A tyrosine on one of the β-strands of our target is the landmark of today's binding site, with charged side chains and a hydrophobic patch nearby. The target is a galectin, a member of a family of sugar-binding proteins, from Rhabditomorpha nematodes, and our binder is a nanobody. Every structure here is computed, and every verdict on binding comes from a prediction rather than a measurement.

The target: MREGAIKQHYKVNDEFDLRIRCFDDQFHIYVEHRLVAKFAHYVPMNNISHVYVNGDVMLYGVSWEGKFYSVPYAADIPGNFYSGRRLFVSGLVPKGAKQFTIDFYANAELACRIKAVFPTKKVLRTSRLNDRWGPEERLGVDQEFPFKRKQTFDLLIYCSENKFEMLVNDCPFASFDHRIPANQINKLSIEGDISLLGVHLK

The starting nanobody: EVQLVESGGGLVQAGGSLRLFCAASGFTVSDYLIAWLRQAPGKRREWVALIVSDGNIQYADSVKDRFTISRDNAKNTVSLQMNSLKPEDTAIYFCARTDSKRGMLWGQGTQVTVSS

Backbone model:
Amino acid sequence: MREGAIKQHYKVNDEFDLRIRCFDDQFHIYVEHRLVAKFAHYVPMNNISHVYVNGDVMLYGVSWEGKFYSVPYAADIPGNFYSGRRLFVSGLVPKGAKQFTIDFYANAELACRIKAVFPTKKVLRTSRLNDRWGPEERLGVDQEFPFKRKQTFDLLIYCSENKFEMLVNDCPFASFDHRIPANQINKLSIEGDISLLGVHLK
Amino acid sequence: EVQLVESGGGLVQAGGSLRLFCAASGFTVSDYLIAWLRQAPGKRREWVALIVSDGNIQYADSVKDRFTISRDNAKNTVSLQMNSLKPEDTAIYFCARTDSKRGMLWGQGTQVTVSS
């Protein structure tokens, strides 16, 4: 009996990401961001009250996500987004998605906008300072668009001294030179065609 | 002019070792996230190892404990020590950095072939 590709990626002491999303008619199970299984409901969803994890695994984190994060989403960044901090955003791109944005503000100034545009497969990055849009930065011609409709993603934005470093699903894909000191960035906004599954600032 | 040039690829028997080098010009490697990626024939490009500008390192699970990324600021290079090589490590290996205008800046790649 052959095991699936997912089992072949895991060894003793390996870490992995498991996500279960509940739809009206079924569960979708994602392992390492990929849909690996669908499981029809055999009981009404309202009767499900507990999650149990058994077996030879060590739990490093369990979170209940889902509709806890409304979109548009807005939040203060306690202590501002100074060098060394990182923002972790997890989401699901819905079927038919057109675009979404992730914005960092320093008060009224838009320090950085990251805009994913699905029809053109572009990730645009820019600023708006003193009511003027800054230069727009794009993926290169060889750069694959990192988001896919109907898939989850994990976006990591690492704030360094001179730039943001950006990873999608642990794969680096872009940077953005600071156009205003990052230690002035105090707000986060997320809008558009995204089911927001988690937002964590560290 | 910004460039990344990979070297050190070649043919090696399974279980052997190779060390790849990424020489950077036109920028300082410690100011950027530098990554090694690889592409096997008929497969998508996958990341292997990365070092963030602040020195934090991450590895793909498939190479963890066998590969070691390091950065030499004096020589402006990033290297990948590959030990215990397997035939499935056969690929073109690319060095890349993040780029504010282009997303990613790639080298030309160096071929690694692991014979069984």
């Amino acid at each position: 009996m052959r095991e699936g590709a997912i089992k072949q990626h895991y060894k003793v002491n390996d870490e992995f990401d498991l996500r279960i999303r509940c739809f009206d008619d079924q569960f979708h199970i994602y392992v390492e961001h990929r849909l690996v299984a669908k499981f029809a409901h055999y009981v009404p969803m309202n009767n499900i009250s507990h999650v149990y994890v058994n077996g030879d695994v060590m739990l490093y984190g369990v979170s209940w996500e889902g509709k806890f994060y409304s979109v548009p989403y807005a939040a203060d960044i306690p202590g501002n987004f100074y060098s060394g901090r990182r923002l972790f955003v997890s989401g699901l791109v819905p079927k038919g998605a057109k675009q979404f944005t992730i914005d960092f503000y320093a008060n009224a100034e838009l320090a950085c906008r990251i805009k994913a545009v699905f029809p053109t497969k572009k990730v645009l990055r820019t600023s708006r300072l003193n009511d003027r849009w800054g230069p727009e930065e794009r993926l290169g011609v060889d750069q694959e668009f990192p988001f896919k409709r109907k898939q989850t993603f994990d976006l990591l934005i690492y704030c360094s001294e001179n730039k943001f470093e950006m990873l999608v699903n642990d794969c680096p894909f872009a940077s953005f030179d600071h156009r205003i000191p990052a230690n002035q960035i105090n707000k986060l906004s997320i809008e558009g065609d995204i089911s927001l599954l988690g937002v964590h600032l560290k | 002019e910004v460039q990344l040039v990979e070297s050190g690829g070649g043919l090696v028997q399974a279980g052997g070792s190779l060390r790849l080098f990424c020489a950077a010009s036109g920028f300082t490697v410690s100011d950027y996230l530098i990554a090694w990626l690889r592409q096997a024939p008929g497969k998508r490009r996958e990341w292997v190892a990365l070092i963030v500008s602040d020195g934090n390192i991450q590895y793909a699970d498939s190479v963890k404990d066998r590969f070691t990324i390091s950065r030499d600021n004096a020589k402006n290079t990033v290297s990948l020590q590959m030990n215990s090589l397997k035939p499935e490590d056969t690929a073109i290996y690319f060095c890349a950095r993040t780029d504010s205008k282009r997303g990613m800046l790639w080298g030309q790649g160096t071929q690694v072939t692991v014979s069984s």

We number sequentially along each chain, without an antibody scheme. At the start, the binder's CDR2 surrounds that tyrosine, target Y158. CDR1 meets target K163 and E165, while CDR3 lies along target P172 to S175. Each variant is built on the best design so far, which we call the reference.

## Variant 1: G103A

G103A is likely a setback. Binder G103, in CDR3, sits close to target G140, Q143 and F173, touching them only lightly. With alanine, no reliable pose emerges. Perhaps even a methyl group crowds this spot, or the loop needs glycine's flexibility.

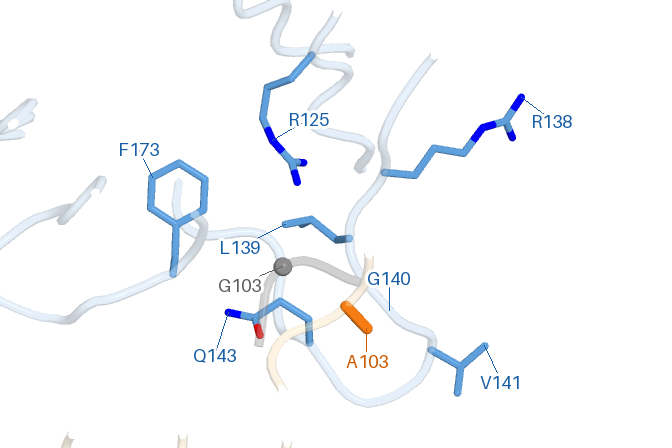
G103A on the earlier pose near target R138, Q143 and F173, with the old side chain gray, the new one orange and target residues blue. Throughout, dashed lines are the polar contacts of just the one model drawn; the text follows the consensus of the predictions, so the two can differ.

## Variant 2: Q58N/M104S

For this binder, Q58N/M104S is predicted to help binding. In CDR2, Q58 only grazes target D170, whereas N58 hydrogen-bonds to Y158. In CDR3, the smaller S104 keeps methionine's contact with target P172 but gives up Q143 and F173.

The whole pose shifts: binder A35 and L37 settle against target P172 and C171, and binder R44 loses its salt bridge to E144. We cannot divide the credit, and both substitutions enter the reference.

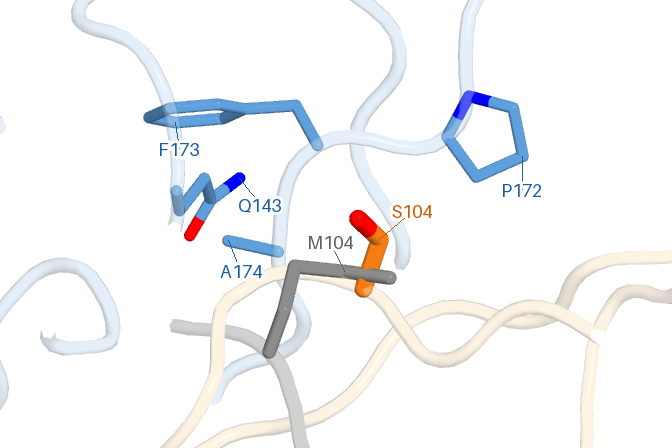
M104S beside target Q143, P172, F173 and A174.

## Variant 3: R102S

With R102S, predicted binding goes down sharply. In the reference, this CDR3 arginine merely brushes target G140 and Q143, yet the serine variant cannot be placed with confidence. Such light contacts don't explain so large a loss.

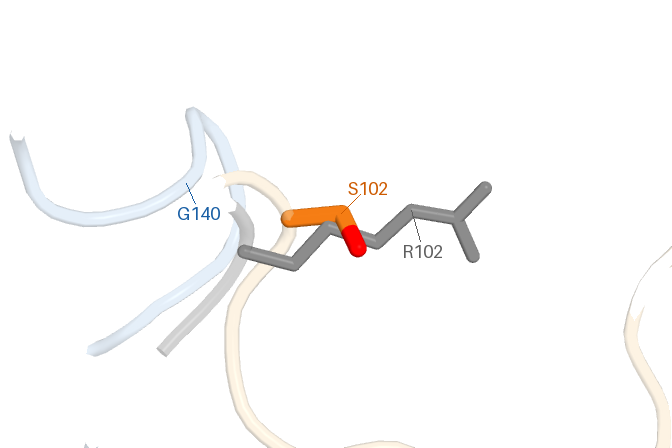
R102S beside target G140.

## Variant 4: V52F

With V52F in place, the modelled binder engages the target far better than the reference does. In CDR2, valine reaches only target Y158, while phenylalanine also lies against L156 and R86. The ring plausibly suits a surface made of an aromatic, a leucine and an arginine's long side chain.

Its neighbors gain too. Binder S53 hydrogen-bonds to Y158, D54 forms a salt bridge with R86, and L50 rests on L167, although L33 loses some packing. This becomes our reference.

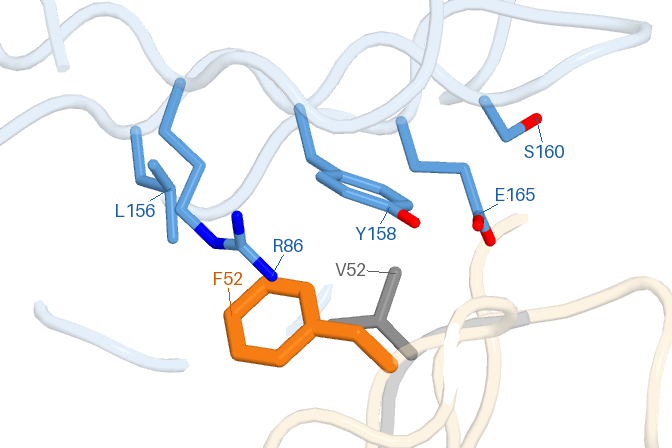
V52F among target R86, L156 and Y158.

## Variant 5: L50H/T98V

Taken together, L50H/T98V appears to strongly disfavor binding in the prediction, and leaves no dependable pose. Binder L50 covers target L167, a hydrophobic partner that probably suits histidine less well. Binder T98 hydrogen-bonds to target E165 and nestles against P172, A174 and S175. Valine keeps threonine's shape but lacks its hydroxyl. Either change could be responsible.

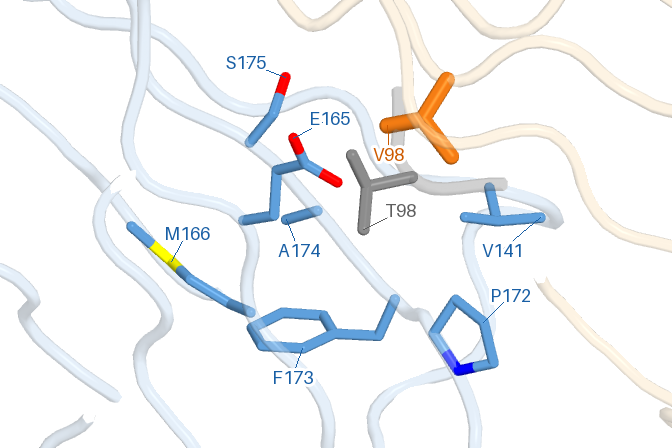
T98V near target E165, P172, A174 and S175.

## Variant 6: S100L/K101W/R102N

S100L/K101W/R102N is likely a major setback. In the reference, these CDR3 residues all bond through their backbone: S100 to target R125 and S175, K101 to G140, and R102 to Q143. The variant has no convincing pose. Backbone bonds depend on loop shape, which the new side chains may disturb.

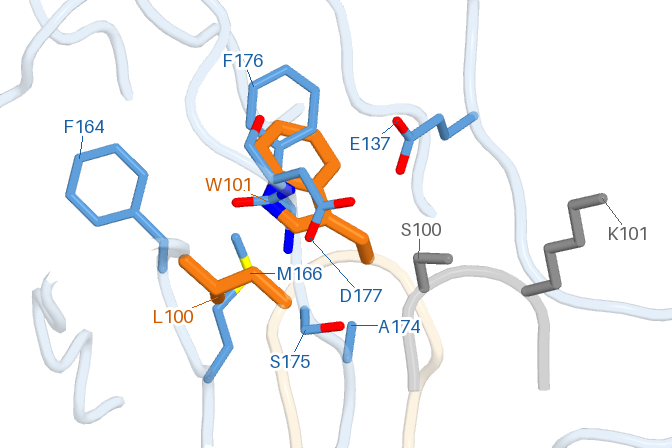
S100L and K101W on the earlier pose, near target E137, S175 and F176.

## Variant 7: Y32W/N56T/S100H

For this binder, Y32W/N56T/S100H is expected to help binding. In CDR1, the larger W32 keeps tyrosine's contact with target K163 and extends to E165. In CDR2, T56 hydrogen-bonds to target R86, which asparagine scarcely reached. H100 retains serine's backbone bonds to R125 and S175.

Binder A96 loses contact with P172, but the added packing and hydrogen bond may outweigh that. All three substitutions go forward together.

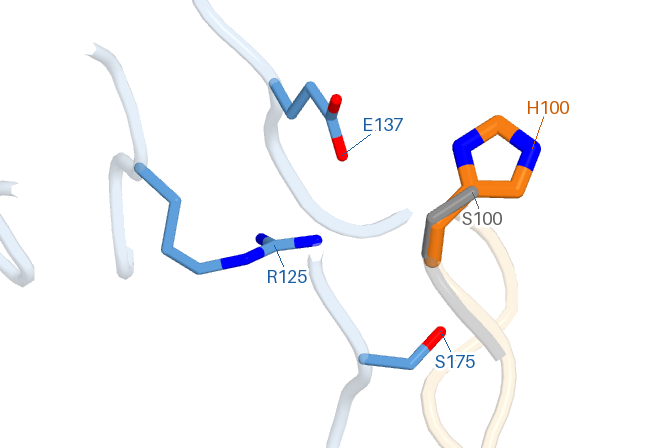
S100H beside target R125, E137 and S175.

## Variant 8: D54I

Predicted binding drops steeply with D54I. Binder D54 pairs with target R86, and its backbone bonds to Y158. Isoleucine yields no trustworthy pose, probably because a hydrophobic side chain cannot replace the arginine's negatively charged partner.

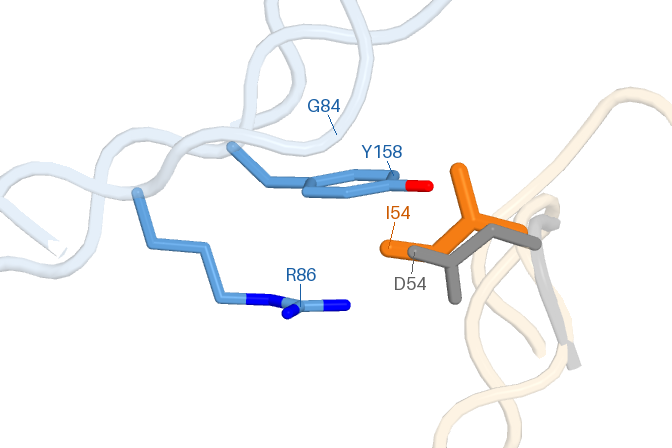
D54I on the earlier pose, near target G84, R86 and Y158.

## Variant 9: D31R/F52K

With D31R/F52K in place, the target is predicted to be engaged far worse than by the reference, and the pose is uncertain. Binder D31 makes a backbone bond to target K163, so arginine would bring like charges near each other. Lysine at 52 would do the same beside target R86, while removing the ring from L156 and Y158. Both are plausible costs, and we cannot separate them.

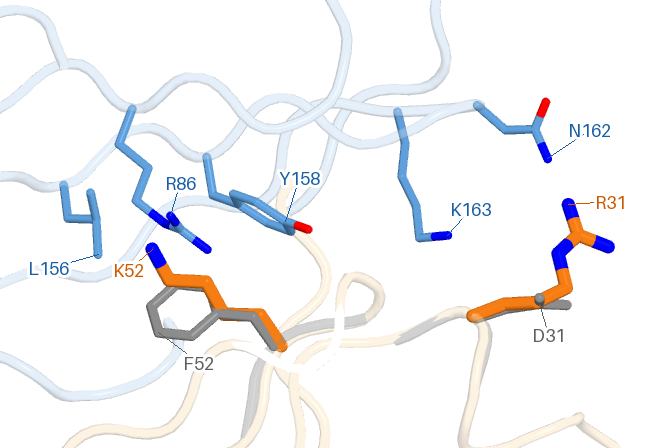
F52K and D31R on the earlier pose, near target R86, L156, Y158 and K163.

## Variant 10: L33H/G103V

As a pair, L33H/G103V appears to weigh heavily against predicted binding. Binder L33 touches target L167 and bonds through its backbone to E165, while G103 now has a backbone bond to A174. No reliable pose survives. Valine may meet the same difficulty as alanine did at 103, and histidine's polarity beside L167 could add to it.

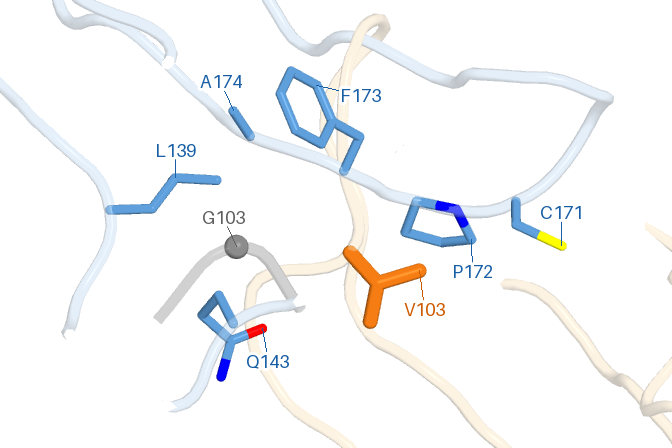
G103V on the earlier pose, near target Q143, F173 and A174.

## Variant 11: D31N/D54T

D31N/D54T is likely a step backward. Binder N31 preserves the backbone bond to target K163. T54, however, only skims G84 and Y158: the salt bridge to R86 is gone, as is the bond from binder T56 to that arginine. This points toward position 54 and agrees with D54I, though position 31 loses a charge too.

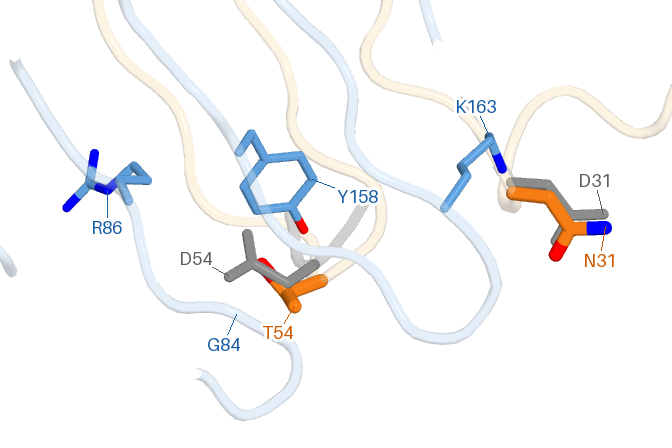
D54T and D31N near target G84, R86, Y158 and K163.

## Variant 12: F52I

For this binder, F52I severely hinders predicted binding. The ring that spans target R86, L156 and Y158 gives way to a shorter, branched side chain, and the model finds no settled pose. Being hydrophobic seems insufficient here; reach and flatness probably matter.

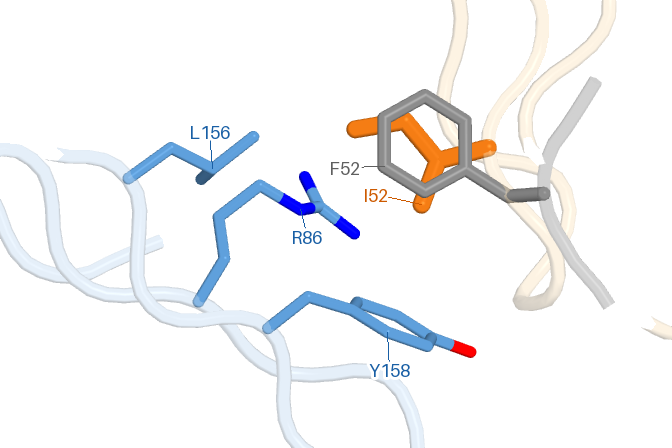
F52I among target R86, L156 and Y158.

## Variant 13: F52T/T98S

Under F52T/T98S, computed binding falls a long way. Binder T52 touches only target Y158. S98 keeps its hydrogen bond to E165 and its contact with A174, but no longer fits against P172 or S175.

Binder D54 and T56 both let go of R86, and L50 leaves L167. New hydrogen bonds, from binder D54 to Y158 and N58 to R86, apparently cannot compensate.

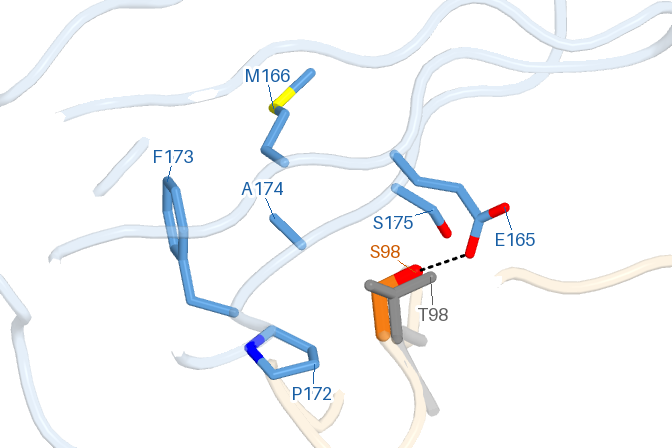
T98S beside target E165, P172, A174 and S175.

## Variant 14: L33F

With L33F in place, the target is expected to be held far less well than by the reference. Leucine lies against target L167, with its backbone bonded to E165, while phenylalanine gives no credible pose. The space here may suit leucine's shape and leave too little room for a rigid ring.

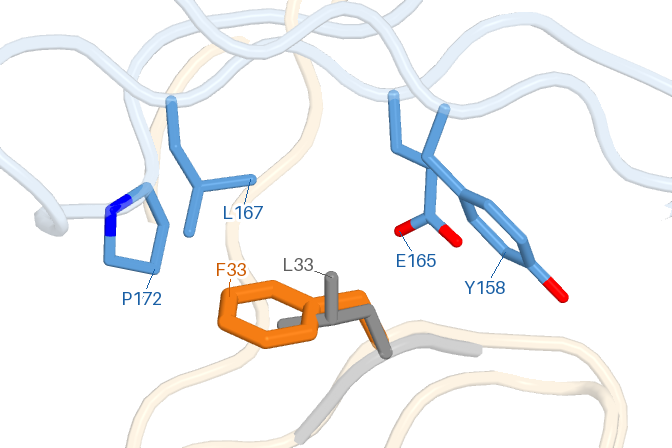
L33F on the earlier pose, near target Y158, E165, L167 and P172.

## Variant 15: S53Q/R97G/D99N

In combination, S53Q/R97G/D99N appears highly unfavorable for modelled binding. In the reference, binder S53 hydrogen-bonds to target Y158, R97 grazes P172, and D99 pairs backbone to backbone with S175. The variant's placement is unresolved. Glutamine may be too long for serine's bond, or glycine may loosen CDR3, but no one cause is isolated.

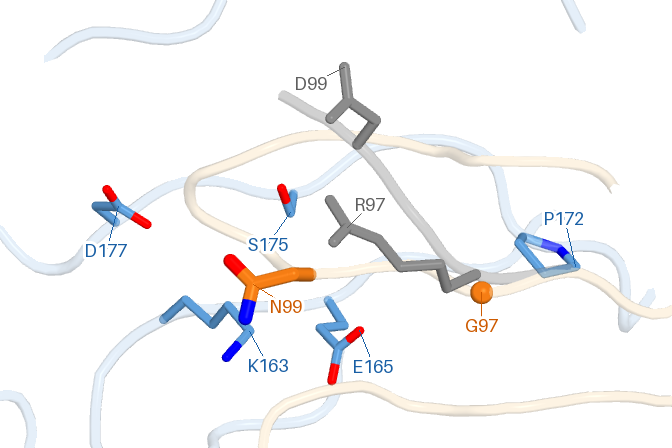
D99N and R97G on the earlier pose, near target E165, P172 and S175.

## Variant 16: T56Y/K101Y

T56Y/K101Y is likely a large setback. Binder Y56 leans on target R86 in place of threonine's hydrogen bond, and Y101 keeps the backbone bond to G140. Binder W32 loses E165, while H100 gains contacts with S175, F176 and D177. The lost bond may matter, but this mixed exchange doesn't account for the size of the drop.

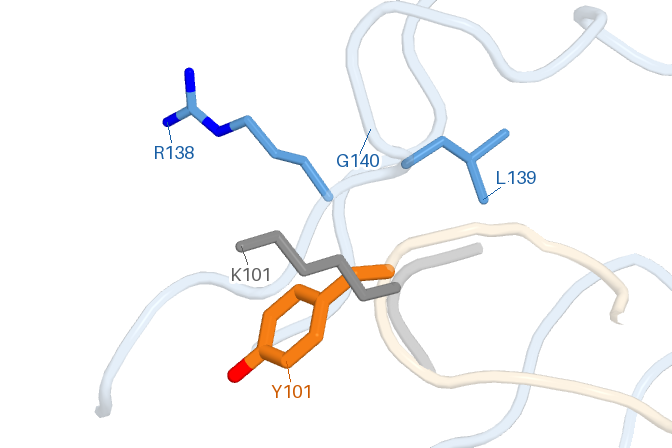
K101Y beside target R138, L139 and G140.

## Variant 17: F52V/H100S

For this binder, F52V/H100S is predicted to hinder binding greatly. Both positions return to their starting residues. V52 again touches only target Y158, and S100 bonds to S175 but loses R125. Binder W32, L50 and S53 also shed contacts, though L33 and L37 gain some. Since serine at 100 sat comfortably in variant 4, the missing ring is the likelier cause.

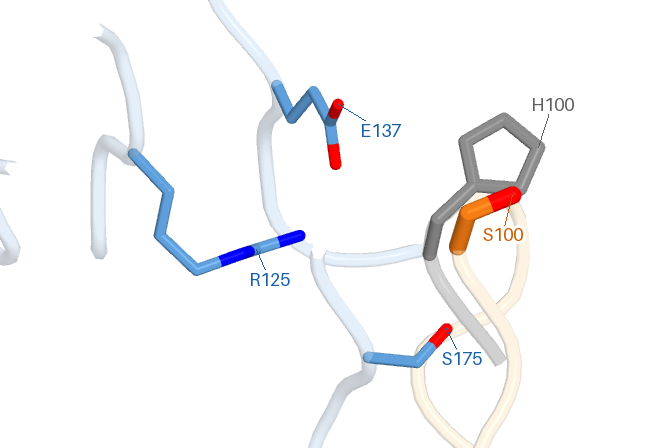
H100S beside target R125, E137 and S175.

## What this target wants

Our best design is variant 7, carrying Y32W/V52F/N56T/Q58N/S100H/M104S, and it is predicted to bind far better than the start, with a confidently modelled interface.

Its sequence: EVQLVESGGGLVQAGGSLRLFCAASGFTVSDWLIAWLRQAPGKRREWVALIFSDGTINYADSVKDRFTISRDNAKNTVSLQMNSLKPEDTAIYFCARTDHKRGSLWGQGTQVTVSS

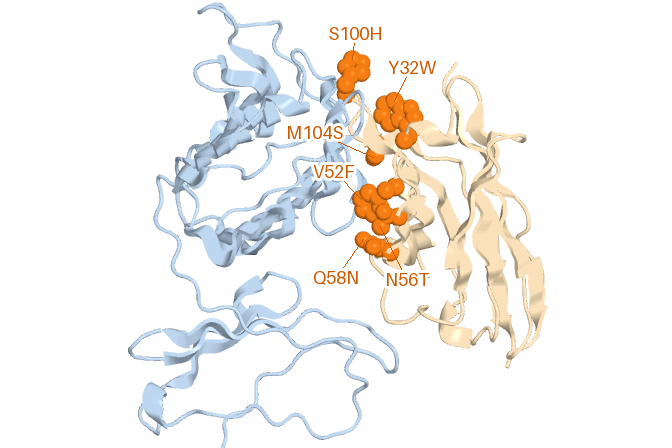
The final complex, with the target pale blue, the binder pale orange and side chains that differ from the start as orange spheres.

Above all, the predictions favor phenylalanine at binder position 52, spanning target R86, L156 and Y158. Beside it, they favor aspartate at 54 to pair with R86. The small hydroxyl residues at 53 and 56 bond to Y158 and R86, and leucines at 33 and 50 cover L167, with W32 against K163 and E165. Of those supporting positions, only 33 is tested alone.

In CDR3, the favored design has threonine at 98, offering a hydroxyl to target E165 and packing near P172. Binder residues 99 to 103 hold on through backbone bonds, with a preference for arginine at 102 and glycine at 103.

The predictions argue against smaller or charged replacements at 52, removing the negative charge at 54, a ring at 33, and any added bulk at 103. They also caution against changing a CDR3 residue simply because its side chain seems to touch so little.